The target is an SRPBCC family protein from Actinomycetota.

Target sequence: MEDKATILDSGNRWLVGAQIVINAPASEIFAIVSNPKMHPQIDGSKMVKGGITGPDHLKMGDTFYMRMSIGIPYVMRNKVVEYKHNEVIGWRPLARNIWRYELKPISANSTLVTQWMDGRNAPKLLMKREIRWAAKAIAKTLVNLKKIVERH

Starting binder sequence: SKVEFIKELIENQHVFFKYSLDFLAELVAEGLEEEDEEEVLEEAEIILKFIVEDQRTVVSDLKEMLEEEEAKQ

Predicted structure:
């Protein structure tokens, strides 16, 4: 039933997000989203190519380096700035926007997963470009995440 | 090899830095059509500082990773 992500209306132009129900425990989903090596497999933006360095199990304050591409390969530095084990993880790339996952258990084997691009405290000149694509990329990421988690 | 891969990433970060500056110029040009010039330039300065700080930090860290990897032979 939940094969599509629902794009959310946060009431704030600079806070963009979507959510999906994934039929798995929150701990299983958190292990995937908190592992940078899994990010290329779930990424809906087509820019994420692989984790280079950083812990396999991100925690508060950790830095990780993600290989990206915009026609050329480059490296994006990210820092974890929001964390609550199995519930929330958020990291900040170059700008001060935050990419955040929120996991809310519905049952022992079902979780409501929300991803946000939170640009409320980032330069708006840059965020005007980010909001053009973020919701669609988030929705695609959540569908990819559901497929990967539920296949196992 | 991993050494050659890290060297390539360092080279590409310098190219990415140039692209980032071109991108900022595009943001400024677009912003000047829609916003007050003073506000656009203030935000552009903030973004430029982020680009420079990030470039310096990323390249420095990649060079440290390279040294560590080269020490392994």
């Amino acid at each position: 039933m939940e094969d599509k992500a629902t794009i959310l209306d946060s009431g704030n132009r600079w806070l963009v997000g979507a959510q999906i129900v994934i039929n798995a425990p929150a701990s299983e989903i958190f292990a995937i989203v908190s592992n940078p090596k899994m990010h290329p497999q779930i990424d809906g933006s087509k820019m994420v190519k692989g984790g280079i360095t950083g812990p396999d199990h991100l925690k508060m304050g950790d830095t990780f380096y993600m290989r990206m591409s915009i026609g050329i390969p480059y490296v994006m530095r990210n820092k974890v700035v929001e964390y609550k084990h199995n519930e929330v993880i958020g990291w900040r790339p170059l700008a001060r926007n935050i990419w955040r996952y929120e996991l809310k258990p519905i049952s022992a084997n079902s979780t409501l997963v929300t991803q946000w691009m939170d640009g409320r405290n980032a330069p708006k000149l840059l965020m005007k470009r980010e909001i053009r694509w973020a919701a669609k990329a988030i929705a695609k990421t959540l569908v990819n995440l559901k497929k990967i988690v539920e296949r196992h | 090899s991993k050494v050659e891969f890290i060297k390539e990433l360092i080279e590409n970060q310098h190219v990415f830095f140039k692209y980032s500056l071109d991108f900022l110029a595009e943001l400024v040009a677009e912003g000047l059509e829609e916003e007050d010039e003073e506000e656009v330039l203030e935000e552009a300065e903030i973004i430029l500082k982020f680009i420079v700080e990030d470039q310096r930090t990323v390249v420095s860290d990649l060079k440290e990773m390279l040294e560590e990897e080269e020490a392994k032979q």

Every structure and outcome here is a computed prediction, and none has been tested by experiment.

## Positions 12 and 43

Say we build Asn12Gln and Glu43Asp into the starting binder: gain, loss or no real change in binding? A predicted gain.

In the binder's first helix, Gln12 rests against target Pro73, as asparagine did. In the second, Asp43 gives up glutamate's side contact with target Lys124 but keeps the hydrogen bonds to the backbone of Lys124 and Leu125. The shorter acid may hold that backbone more snugly, though either replacement could be responsible. Both carry forward in the incumbent, the best design so far.

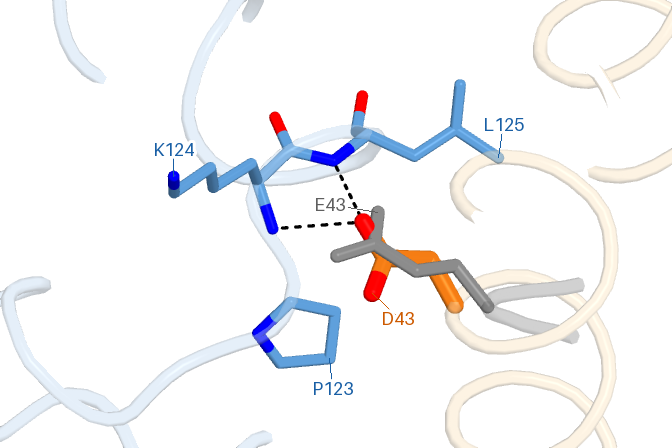
Glu43Asp beside target Pro123, Lys124 and Leu125, with the old side chain gray, the new one orange and target residues blue. Dashes in these pictures mark polar contacts in a single prediction; a bond that most other predictions lack is treated as absent in the text.

## Positions 9 and 44

Is the Leu9Phe, Ala44Ser design an upgrade or a downgrade? A downgrade, by prediction.

The binder's Leu9 lies against target Arg67 and Val75, and phenylalanine also reaches Pro73 and Tyr74. Ser44, like alanine, only grazes target Leu125. The added contacts don't explain the loss, though the ring may fit awkwardly, and serine favors a helix less than alanine does.

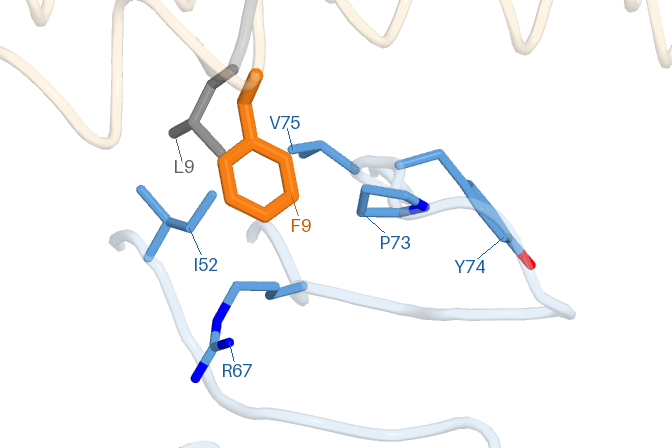
Leu9Phe among target Ile52, Arg67, Pro73, Tyr74 and Val75.

## Positions 5 and 27

Is binding preserved with Phe5Glu and Leu27Ile? Yes, in the prediction it is essentially preserved.

Glu5 mostly lets go of target Arg67, where the phenylalanine ring lay. Ile27 keeps target Leu125 and Arg129 but loses Leu126. Both lost contacts seem dispensable here. With no gain, the incumbent stays.

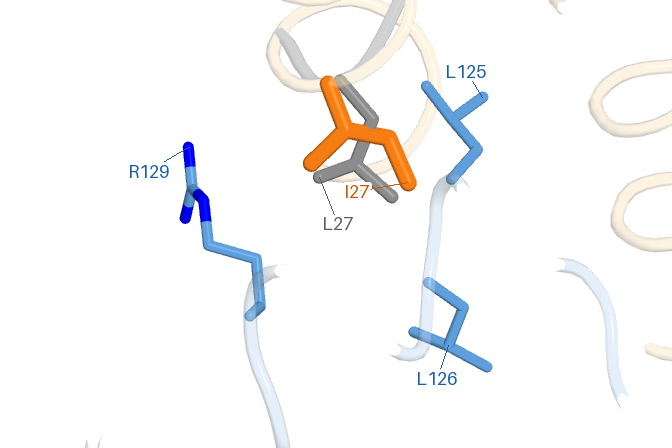
Leu27Ile near target Leu125, Leu126 and Arg129.

## Positions 9 and 16

Would a design with Leu9Pro and Phe16Met outcompete the incumbent? No, it is expected to lose.

Pro9 keeps target Val75 but no longer reaches Arg67. Met16 retains phenylalanine's contact with target Tyr74 and adds Ile70. Proline is the likelier culprit, since it cannot donate the backbone hydrogen bond that a helix needs.

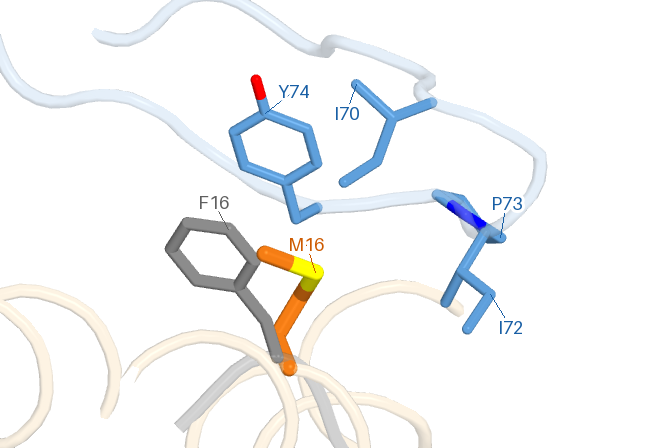
Phe16Met near target Ile70, Ile72, Pro73 and Tyr74.

## Positions 27 and 35

How does a design with Leu27Lys and Glu35Asp compare with the incumbent? It probably underperforms.

Leucine touches target Leu125, Leu126 and Arg129, whereas Lys27 keeps only Leu125. In the binder's loop, Asp35 preserves the salt bridge to target Lys128, but the binder's Glu30 and Glu34 lose theirs to Arg129 and Lys128. A positive charge plausibly suits this greasy patch with its positive rim poorly.

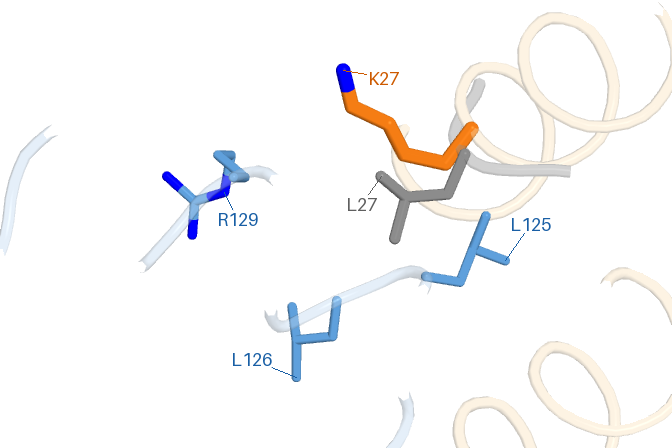
Leu27Lys facing target Leu125, Leu126 and Arg129.

## Positions 13 and 27

Do Gln13Asp and Leu27Met make the binder hold more tightly? No, predicted binding is far weaker.

The binder's Gln13 hydrogen-bonds to the backbone of target Val75, in a strand. Aspartate, shorter and lacking the amide donor, loses that bond. Met27 keeps leucine's partners, although the binder's Phe23 slips off target Leu126. The missing hydrogen bond looks like the main cost.

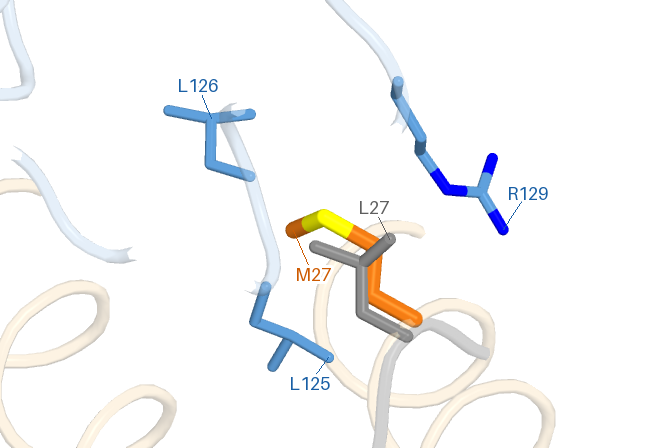
Leu27Met beside target Leu125, Leu126 and Arg129.

## Positions 43 and 65

Suppose we introduce Asp43His and Met65Ile: gain, loss or no real change? A computed loss.

His43 touches target Lys124 and Leu125 without aspartate's hydrogen bonds to their backbone. An acid is well suited to accepting bonds from backbone amides, and histidine appears a poor substitute. Late in the binder's second helix, Ile65 also loosens methionine's contact with target Thr53.

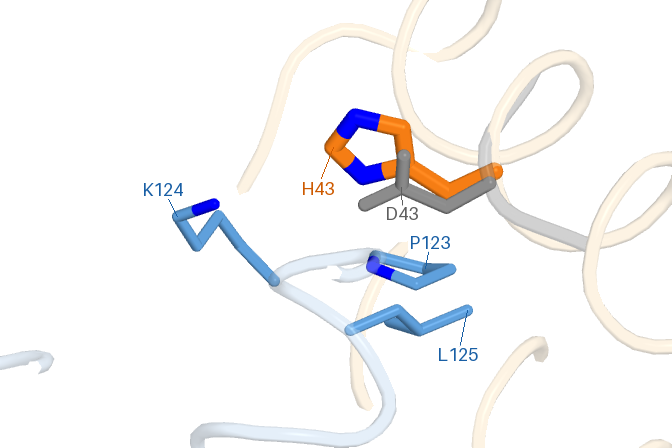
Asp43His near target Pro123, Lys124 and Leu125.

## Positions 12 and 61

Are Gln12Phe and Asp61Tyr an upgrade or a downgrade? Neither, as the prediction is a sideways move.

Phe12 stays on target Pro73. Tyr61 still touches target Tyr65, but its hydrogen bond goes to Thr53, whereas aspartate's went to Tyr65. Other contacts come and go, and the exchanges seem to balance.

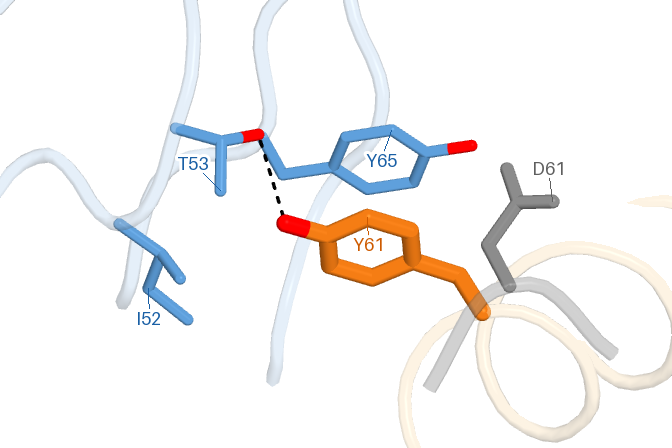
Asp61Tyr near target Ile52, Thr53 and Tyr65.

## Positions 35 and 43

Does binding survive Glu35Arg and Asp43Leu? No, it is predicted to fall sharply.

The binder cannot be placed reliably on the target, so there are no new contacts to read. Chemistry suggests that arginine would repel target Lys128, glutamate's former partner. Leucine's side chain also cannot replace aspartate's hydrogen bonds to the backbone of target Lys124 and Leu125.

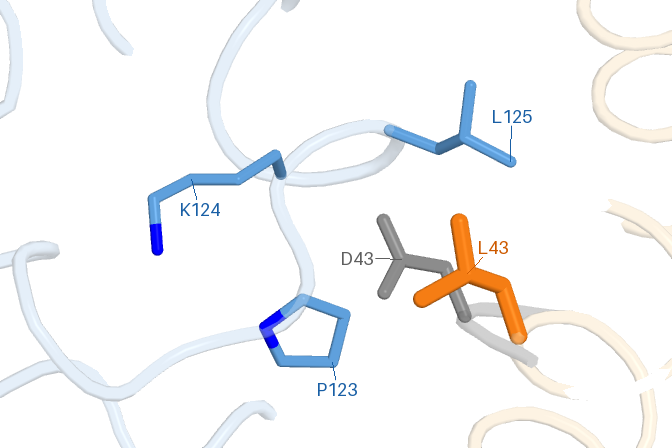
Asp43Leu with target Pro123, Lys124 and Leu125.

## Positions 23 and 28

Would Phe23His with Val28Asp beat the incumbent? No, this design would plausibly lose.

The binder's Phe23 covers target Leu126 and Arg129, but the smaller, more polar histidine only brushes Arg129. The binder's Leu27 loses Leu126 too. Asp28, like valine, has little contact with target Leu125. Weaker hydrophobic packing is a reasonable explanation.

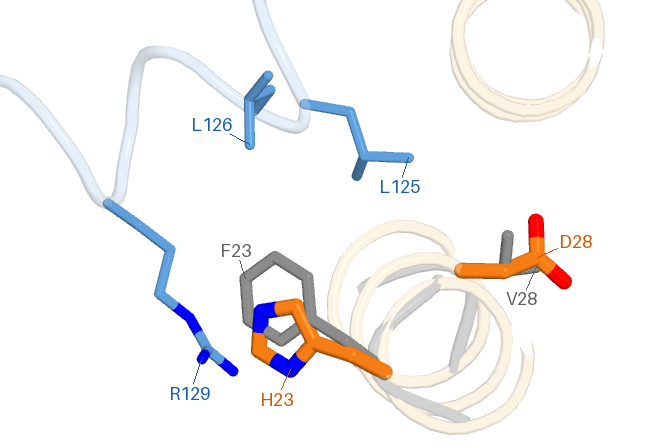
Phe23His and Val28Asp near target Leu125, Leu126 and Arg129.

## Positions 13 and 16

How do Gln13Leu and Phe16Val measure up against the incumbent? They probably fall far short.

Leu13 cannot make glutamine's hydrogen bond to target Val75 and finds no lasting partner. Val16 still meets target Tyr74, with a smaller side chain. A new salt bridge from binder Asp54 to target Arg77 doesn't compensate. As with Gln13Asp, suspicion falls on the lost backbone bond.

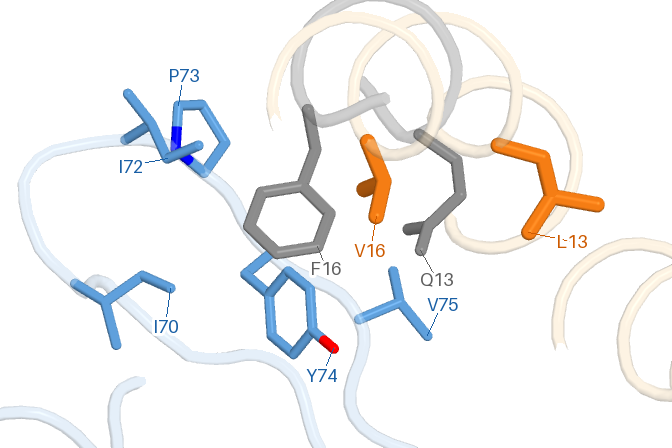
Gln13Leu and Phe16Val near target Ile70, Ile72, Pro73, Tyr74 and Val75.

## Positions 9 and 46

Is binding tighter with Leu9Phe and Ile46Tyr? No, it is modelled as weaker.

Phe9 keeps leucine's partners, target Arg67 and Val75. Tyr46 retains isoleucine's contact with target Pro123 and adds a hydrogen bond to Arg96. These contacts don't account for the decline, but both designs containing Phe9 lose, hinting that the ring is too bulky.

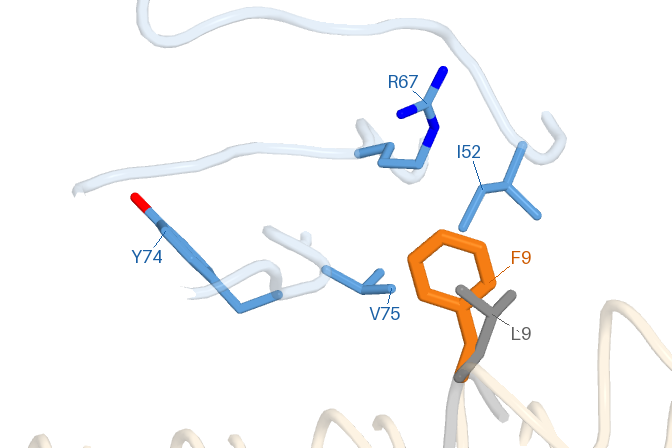
Leu9Phe beside target Ile52, Arg67, Tyr74 and Val75.

## Positions 19 and 35

Say we make Tyr19Pro and Glu35Leu: does binding gain, lose or hold steady? It is predicted to lose.

The binder's Tyr19 spans Ile70 and Ile72 in a target loop, while proline reaches only Ile72 and may distort the first helix. Leu35 touches target Lys128 but cannot form glutamate's salt bridge. Either change could hurt.

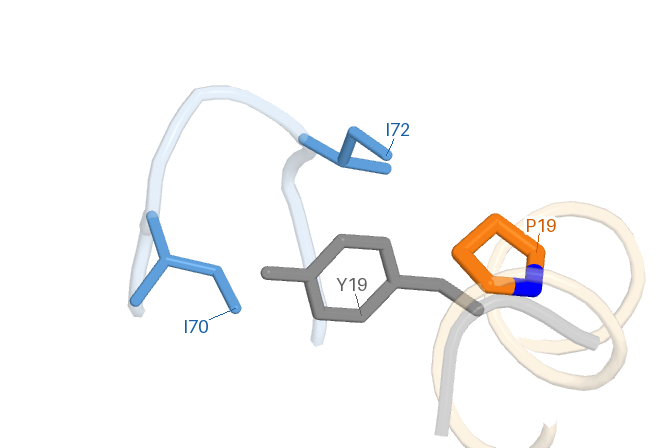
Tyr19Pro beside target Ile70 and Ile72.

## Positions 35 and 50

Is the Glu35Asp, Phe50Leu design an upgrade or a downgrade? A predicted upgrade.

Asp35 keeps the salt bridge to target Lys128. In the binder's second helix, Phe50 presses against target Leu94, Ala95, Arg96 and Pro123, whereas leucine only skims Leu94, Ala95 and Arg96. Reduced contact doesn't explain a gain, though a smaller side chain might let the helix settle better. Neither replacement is tested alone, and both carry forward into the new incumbent.

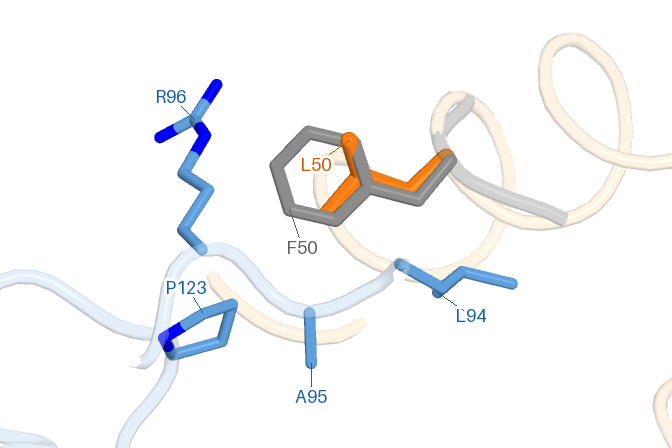
Phe50Leu near target Leu94, Ala95, Arg96 and Pro123.

## Positions 5 and 19

Is binding preserved with Phe5Leu and Tyr19Leu? No, predicted binding is reduced.

Leu5 largely leaves target Arg67. Leu19 keeps target Ile72 but loses Ile70, even as the binder's Phe16 picks up both. Since the earlier Phe5Glu design holds its ground, losing the tyrosine ring is the likelier cause.

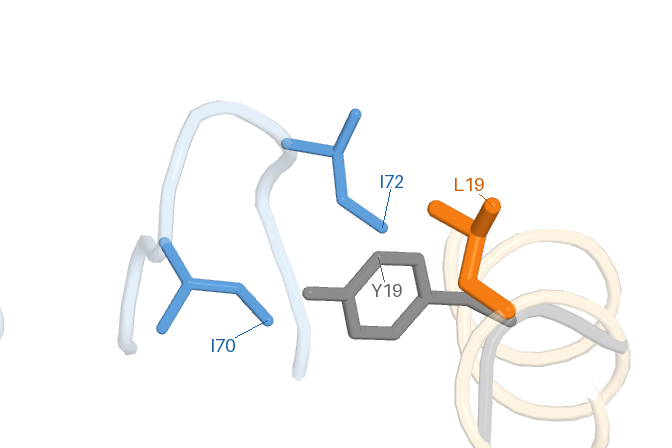
Tyr19Leu beside target Ile70 and Ile72.

## Positions 9 and 51

Would Leu9Lys with Ile51Val outcompete the incumbent? Plausibly not, as they look evenly matched.

Lys9 loses target Ile52 but keeps Arg67 and Val75, its flexible carbon chain perhaps standing in for leucine. Val51 makes firmer contact with target Leu94 than isoleucine did. The incumbent stays.

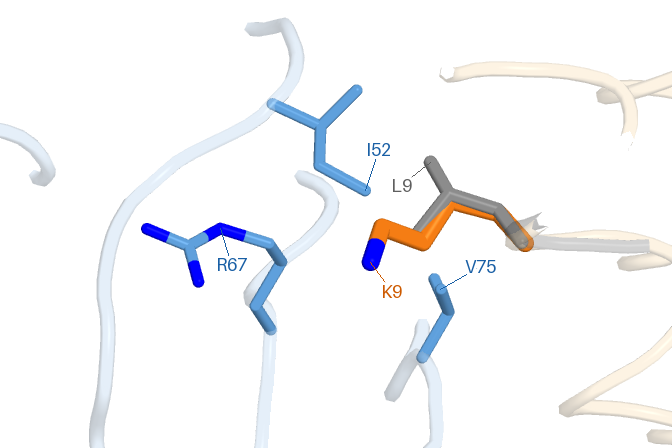
Leu9Lys near target Ile52, Arg67 and Val75.

## Positions 34 and 65

How does a design with Glu34Ile and Met65Leu fare against the incumbent? It probably matches it.

Ile34 abandons the salt bridge to target Lys128, possibly at little cost because the binder's Asp35 still pairs with that lysine. Leu65 keeps target Thr53 but loses methionine's contact with Tyr65. Neither replacement is kept.

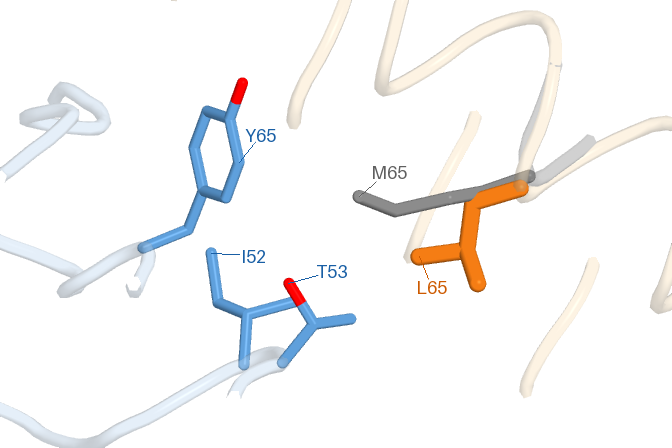
Met65Leu near target Ile52, Thr53 and Tyr65.

## Positions 13 and 27 again

Does the Gln13Asn, Leu27Tyr design bind more tightly than the incumbent? No, computed binding is weaker.

Asn13 preserves the backbone hydrogen bond to target Val75, which may be why this loss is milder than with aspartate or leucine there. Tyr27 keeps leucine's partners, but the binder's Phe23 leaves target Leu126 and Arg129 for Ile70, and Tyr19 loses Ile70. The larger ring may crowd its neighbors, or the shorter amide may shift the helix.

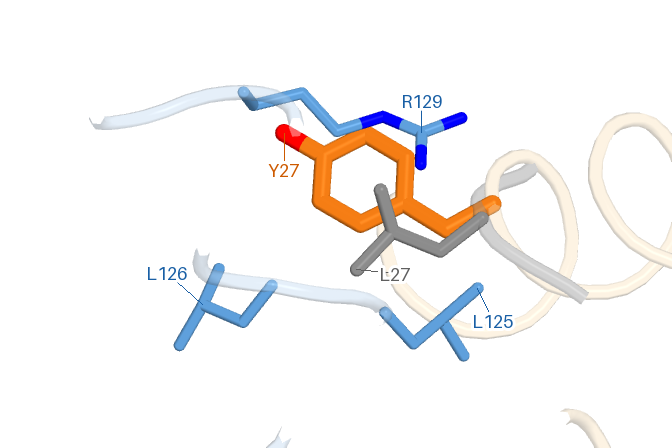
Leu27Tyr beside target Leu125, Leu126 and Arg129.

## What the predictions favor

The best design carries Asn12Gln, Glu35Asp, Glu43Asp and Phe50Leu, and is predicted to bind far better than the starting binder, with a confidently modelled interface.

Final binder sequence: SKVEFIKELIEQQHVFFKYSLDFLAELVAEGLEEDDEEEVLEDAEIILKLIVEDQRTVVSDLKEMLEEEEAKQ

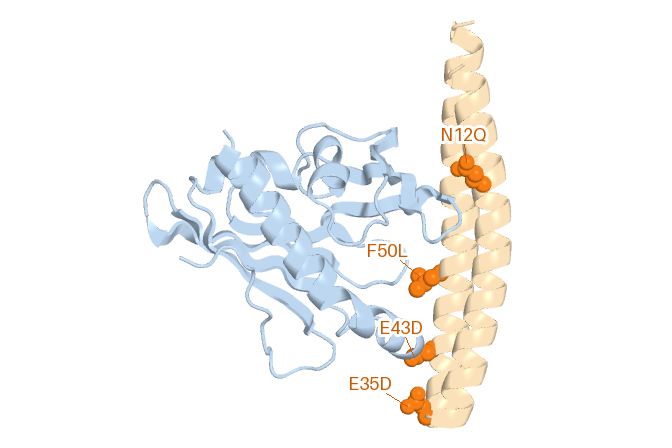
The final complex, with the target pale blue, the binder pale orange and side chains that differ from the start shown as orange spheres.

Because replacements come in pairs, preferences at single positions are inferences. The predictions most clearly favor hydrogen bonds to the target's backbone: from binder Gln13 to Val75, and from a binder acid at 43, aspartate in the best design, to Lys124 and Leu125. Every design that loses either anchor does worse.

They also favor aromatic rings at binder positions 19, against target Ile70 and Ile72, and 23, against Leu126 and Arg129. Leucine or isoleucine suits position 27, beside target Leu125, and an acid at 35 complements target Lys128. Leucine serves well at 9 and 50, while positions 5, 12, 34 and 61 look more forgiving.

The changes to avoid, on these predictions, are proline within the first helix, bulky rings at 9 or 27, and positive charge at 27 or 35, facing the target's Lys128 and Arg129.